Researcher: A tyrosine sits between a proline and a histidine in one loop of our target, an HMA domain-containing protein from Sulfolobus acidocaldarius.

The target sequence is: MDEFNKKEINNELRVMRFQVFDVECGNCVYKIKRALATLPDVVDINITPDFDNSKAVVILRYKGNLDKREIEEILKEISEESPYHEYKAVWES

The binder is a nanobody, which starts as: QVQLQESGGGLVQAGGSLRLSCAASGRITSRFAFGWFRQAPGKEREFVAAIKWSGGRTNYADSVKGRFTISRDNAKNTVYLQMNSLKPEDTAVYYCAAVDFSDDNDYFPYWGQGTQVTVSS

This is the structural model for those sequences.
């Protein structure tokens, strides 16, 4: 057990915003949303596609801590299911 | 509604080069991807390379990276496979394939008839 007055472990709502490249159709959006929904700390997922530029903006609302590497690993997994899509996250800051 | 015809196969010595062509006819949209697959006798068909029609992004099987190059010529509706440093294990029937990735089915529904590539020692 750590010191008194430890960091609060409450479920403050946080927001993560990033782009995903190689998003070219509605089924791409569906697969990404379904995969991100498997993360237990994610509360809401908003995906705004830009199919003409093969990308989408993703806004995640989540509680607790979410590691960017978990996002990258999920995207890698669904990319490996297709010979012609490679979904990659790009972090804006 | 999309038809594919391969050409450029033949007999070549190990270490040599060969260029395959795949002529596509029918309606090709910006949401198409094309691929090359190969099948050696007694083996399952395996992925070789793919290219997206728009933007030209490519993907390769590990066994051919650095030796094979897929490309396209949008004006001629043609996809190419440049095969360099050929080995006897590259001997196979090579198939051109296509997909409209709007469906995102993880497979290619359109196939050519295939062209034989034989690499001798």

Numbering runs sequentially along each chain, without an antibody scheme. What are the comparisons based on?

Modeller: The interfaces are predicted and the changes in binding are calculated from them, so nothing is measured. Each round is compared with the current lead, initially the starting nanobody, which the model cannot place reliably on the target.

Researcher: The first round pairs N59K in the binder's CDR2 with F108T in CDR3. What happens?

Modeller: The pair is predicted to bind far better and becomes the current lead. A defined pose emerges, with K59 hydrogen bonding to the backbone of target S79, S82 and H85 and forming a salt bridge with E86. Lysine's long reach and charged tip suit backbone carbonyls and a nearby carboxylate. T108 has no consistent contact here, but this round cannot divide the credit.

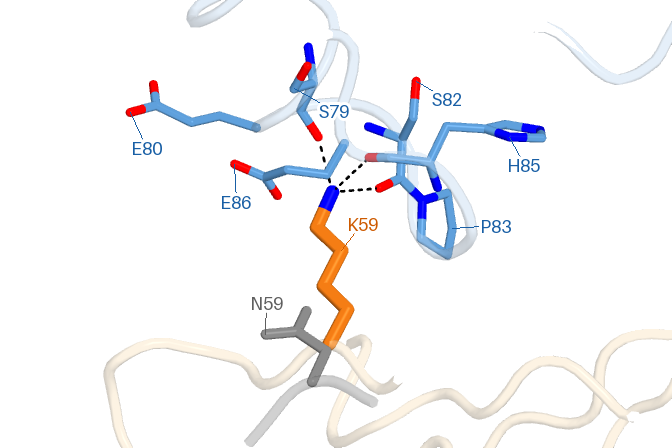
N59K near target S79, E80, S82, P83, H85 and E86, with the old side chain gray, the new one orange and target residues blue. In every panel, a dashed line is a polar contact in that particular model; the discussion ignores those that don't recur across predictions.

Researcher: What about K52R in CDR2 with D106N in CDR3?

Modeller: That variant is expected to be a weaker binder, so neither substitution stays. Like the lysine, R52 makes salt bridges with target D22 and E24 and a hydrogen bond to the Y84 backbone. N106 gives up the aspartate's packing against target C25. That is the visible loss, though arginine's bulkier head could also be responsible.

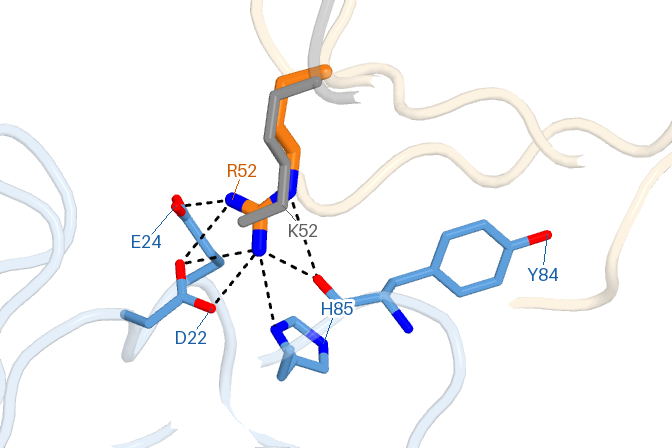
K52R beside target D22, E24, Y84 and H85.

Researcher: And N105T, in CDR3?

Modeller: Predicted binding is about the same, and N105 stays. Neither side chain engages the target consistently. Target C25 trades its contact with binder D106 for one with F101, apparently an even exchange.

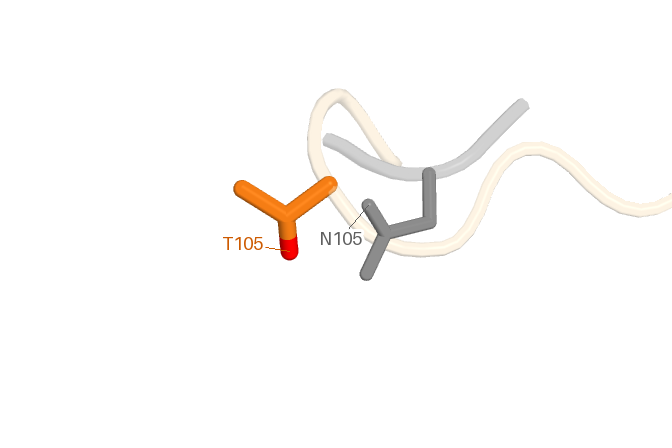
N105T, with no target residue near enough to draw.

Researcher: How does Y107E fare in the same loop?

Modeller: It is expected to enhance affinity and joins the current lead. The tyrosine rests against target N27, whereas the glutamate has no lasting contact. The gains are next door: binder D104 hydrogen bonds to the backbone of target G26, and D106 gains a hydrogen bond to N27 and a salt bridge with K31. Removing the ring may let CDR3 settle against this helix.

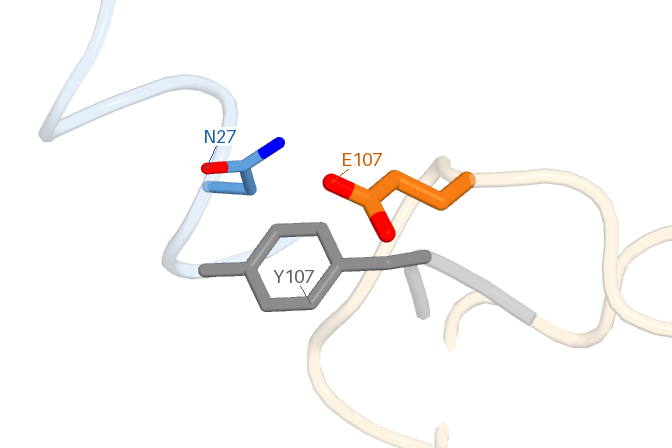
Y107E next to target N27.

Researcher: What does K52L do in CDR2?

Modeller: It is computed to be unfavorable, so K52 remains. Leucine only grazes target D22, E24 and Y84, losing the salt bridges and the backbone hydrogen bond. Binder R57 picks up a bond to the Y84 backbone, which seems too little compensation for placing a hydrocarbon beside acidic side chains.

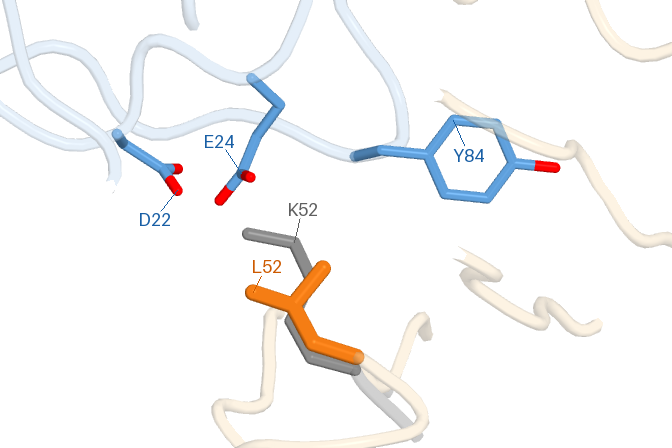
K52L with target D22, E24 and Y84.

Researcher: And R57A, also in CDR2?

Modeller: Expected affinity is essentially unchanged, and the current lead keeps R57. Alanine drops the salt bridge to target D22 and offers nothing in return. Perhaps K52 already satisfies that acid, making the arginine dispensable.

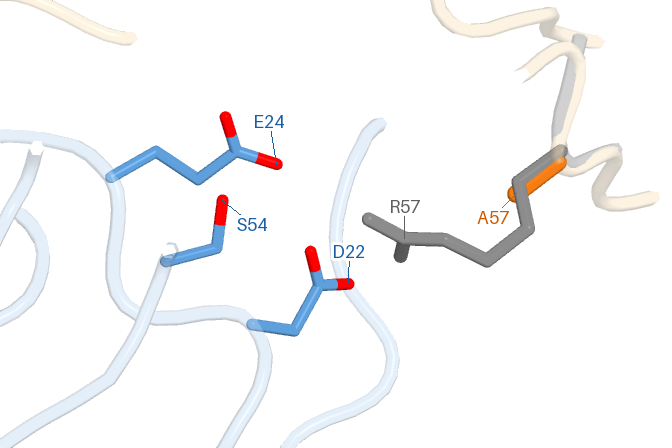
R57A near target D22, E24 and S54.

Researcher: What comes of F101L in CDR3?

Modeller: The leucine variant is predicted to bind worse and is set aside. Phenylalanine lies against target E24, Y84 and H85, but leucine misses H85. Binder K52 also loses its bond to the Y84 backbone, and D106 its salt bridge with target K31. The broad ring may both fill this space and steady its neighbors.

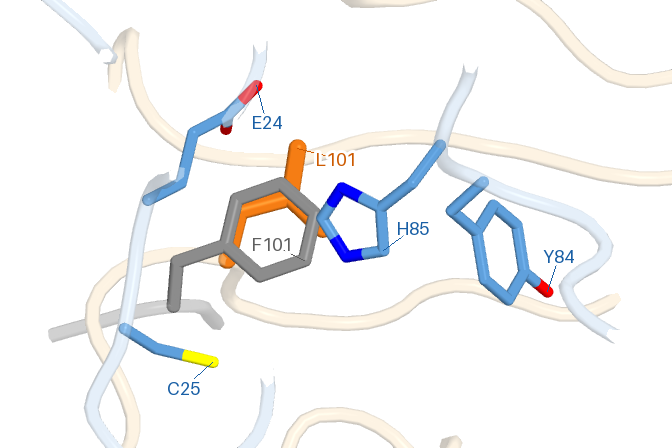
F101L among target E24, C25, Y84 and H85.

Researcher: Suppose A33V in CDR1 is combined with K59I in CDR2.

Modeller: Together they are computed to be strongly unfavorable, and both are discarded. The model no longer finds a dependable pose. In the current lead, A33 fits against target Y84, where valine might crowd the ring. Isoleucine, meanwhile, cannot reproduce K59's backbone hydrogen bonds or its salt bridge with target E86. Either substitution could account for the result.

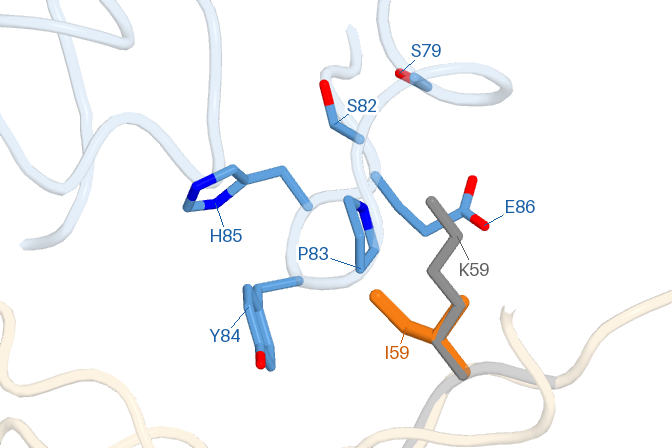
K59I, laid onto the earlier design's pose, near target S79, S82, P83, Y84, H85 and E86.

Researcher: What about A97K with D106N, both in CDR3?

Modeller: A much weaker binder is expected, and the current lead stands. Alanine and lysine alike only brush target Y84. N106 loses the aspartate's packing against target C25, N27 and H85, its hydrogen bonds to N27 and H85, and its salt bridge with K31. Binder D104 now meets target G26 backbone to backbone and leans on F51. A long, charged residue at the loop's base might distort CDR3, but its effect cannot be separated from that of D106N.

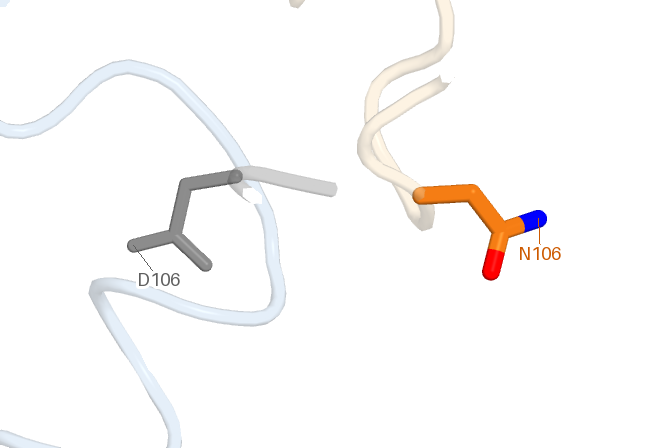
D106N, with the old binder laid onto the new pose and no target residue close enough to draw.

Researcher: How does F101I compare?

Modeller: It is expected to reduce affinity, so F101 stays. Isoleucine merely skims target E24, C25, Y84 and H85. Binder R31 loses its hydrogen bond to the E24 backbone, and D106 loses its packing on C25 and its bond to H85. Taken with leucine, this suggests that hydrophobicity alone cannot replace the ring's shape.

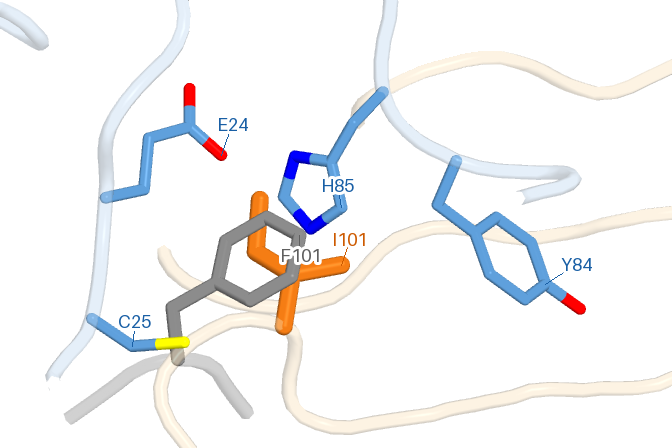
F101I beside target E24, C25, Y84 and H85.

Researcher: And F101Y together with T108V?

Modeller: This pair is predicted to bind far worse and is not carried forward. Y101 contacts target E24 and C25 but leaves Y84 and H85. In the current lead, T108 hydrogen bonds to target Y84, which valine cannot do without a hydroxyl. Binder D106 also loses its salt bridge with target K31. Both substitutions give up contact with Y84, which may explain the size of the drop, though neither is isolated.

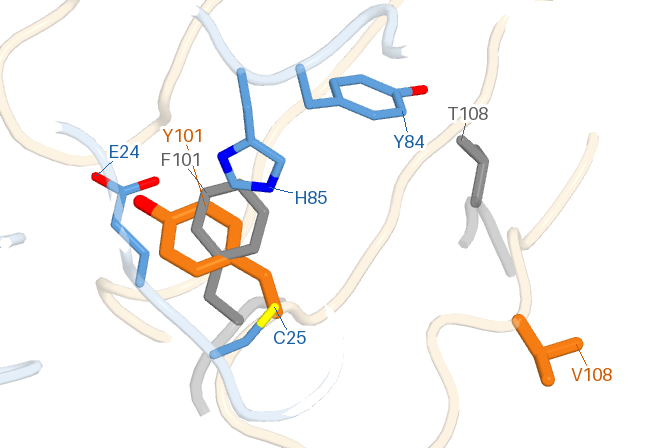
F101Y and T108V with target E24, C25, Y84 and H85.

Researcher: What happens with R31F in CDR1 and R57H in CDR2?

Modeller: The combination is computed to be unfavorable, so both arginines remain. F31 loses the hydrogen bond to the backbone of target E24, and H57 loses the salt bridge with D22. Since R57A has little effect, R31F is the likelier cause, although histidine could carry a cost of its own.

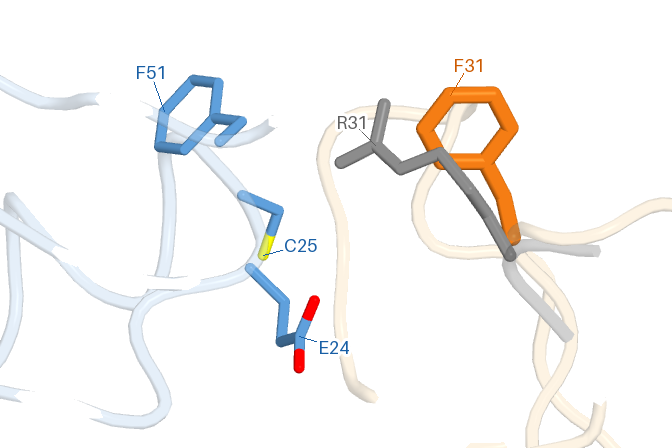
R31F near target E24, C25 and F51.

Researcher: What does D106G do in CDR3?

Modeller: It makes no real difference to predicted binding, and D106 is retained. Glycine loses the contacts with target C25, N27, K31 and H85, and binder D104 loses its bond to G26. However, binder E107 moves against H85 and hydrogen bonds to it. A more flexible loop may allow this alternative. D106 therefore looks replaceable, and losing its contacts need not explain either D106N result.

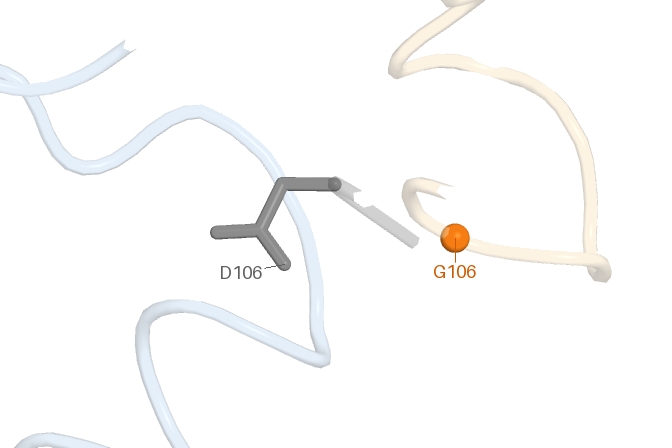
D106G, with the old binder laid onto the new pose and no target residue within drawing range.

Researcher: And K59N, which restores the starting residue?

Modeller: Reverting is expected to reduce affinity, so lysine stays. Asparagine hydrogen bonds to the backbone of target P83, but gives up the bonds to S79, S82 and H85 and the salt bridge with E86. A new salt bridge between binder E107 and target K31 does not make up for this. The single substitution supports a role for lysine's length and charge.

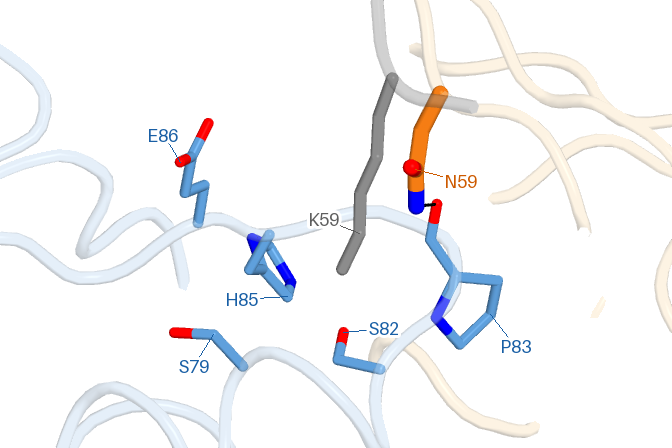
K59N with target S79, S82, P83, H85 and E86.

Researcher: How about D104L in CDR3?

Modeller: A weaker binder is expected, and it is not kept. Aspartate hydrogen bonds to the backbone of target G26, whereas leucine makes only glancing contact with N27. The salt bridge from binder D106 to target K31 also disappears. G26 lies at the start of a helix, where exposed backbone amides plausibly favor a carboxylate.

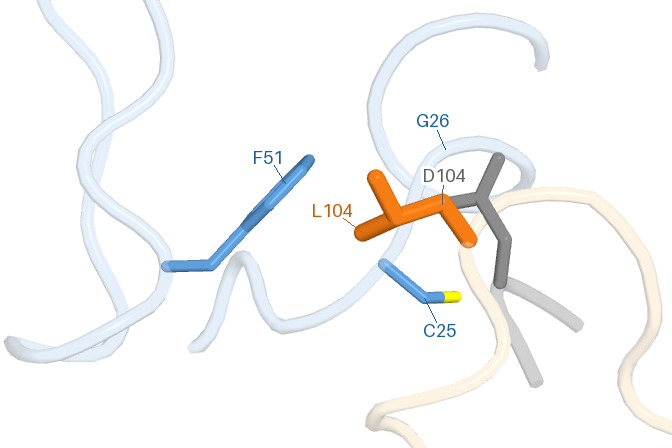
D104L near target C25, G26 and F51.

Researcher: What follows from R57N in CDR2 with V99L in CDR3?

Modeller: They are predicted to bind worse, leaving the current lead unchanged. N57 loses the salt bridge with target D22, while L99 sits against target Y84 as valine does. Alanine is tolerated at binder position 57, so crowding by the larger leucine is a reasonable suspect, but the contacts do not show it.

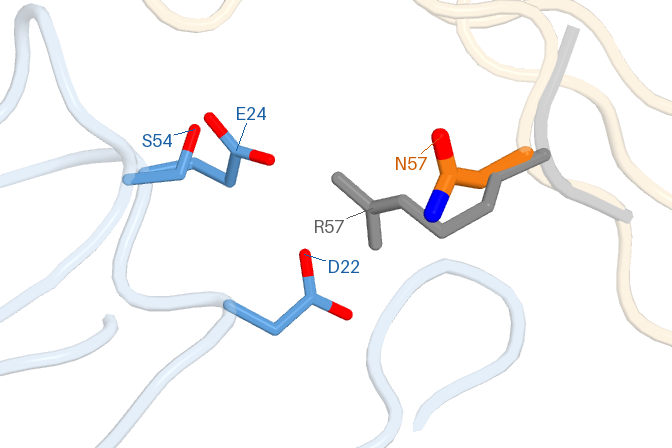
R57N beside target D22, E24 and S54.

Researcher: And P109S, in CDR3?

Modeller: That substitution is computed to be favorable and enters the current lead. Neither proline nor serine holds a contact with the target, and binder framework residue F37 stops packing against target Y84. Serine may relax the loop's backbone, but the contacts do not explain the gain.

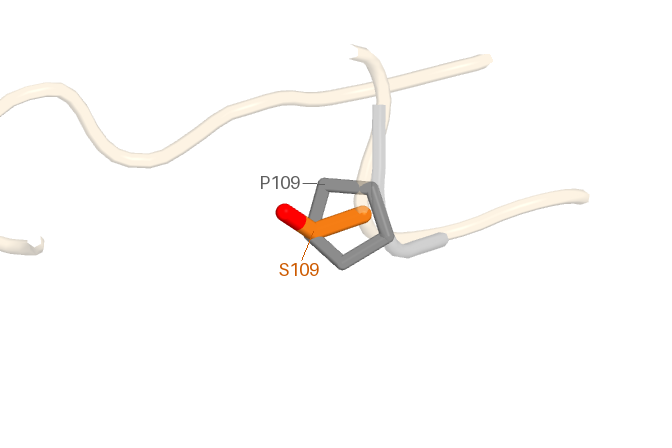
P109S, with no target residue close enough to show.

Researcher: Which design comes out best overall?

Modeller: The one carrying N59K, Y107E, F108T and P109S. It is predicted to bind far better than the start, with moderate confidence in the interface.

Its sequence is: QVQLQESGGGLVQAGGSLRLSCAASGRITSRFAFGWFRQAPGKEREFVAAIKWSGGRTKYADSVKGRFTISRDNAKNTVYLQMNSLKPEDTAVYYCAAVDFSDDNDETSYWGQGTQVTVSS

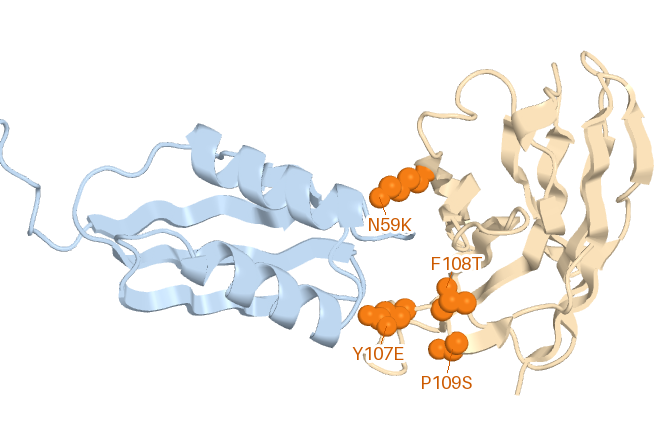
The final complex, with the target pale blue, the binder pale orange and side chains that differ from the start as orange spheres.

Researcher: So what does this target want from a binder?

Modeller: The predictions favor a close fit around target Y84, supplied by binder A33, A50, V99 and F101, with a hydrogen bond from T108. Framework residues F37 and F47 cover target P83. Phenylalanine is the preferred residue among those tried at binder position 101, spanning target E24, Y84 and H85.

Around that core, they favor lysine at binder position 52 for target D22 and E24, and at 59 for the backbone of S79, S82 and H85. Binder D104 suits the backbone of target G26, and R31 probably helps at the E24 backbone. Glutamate at binder position 107 and serine at 109 seem to help indirectly, while R57, N105 and D106 each tolerate a replacement.

The predictions argue against aliphatic side chains at binder positions 52, 101 and 104, and against shortening K59 to asparagine. More tentatively, since the evidence comes from paired substitutions, they discourage extra bulk at binder positions 33, 97 and 99, beside target Y84.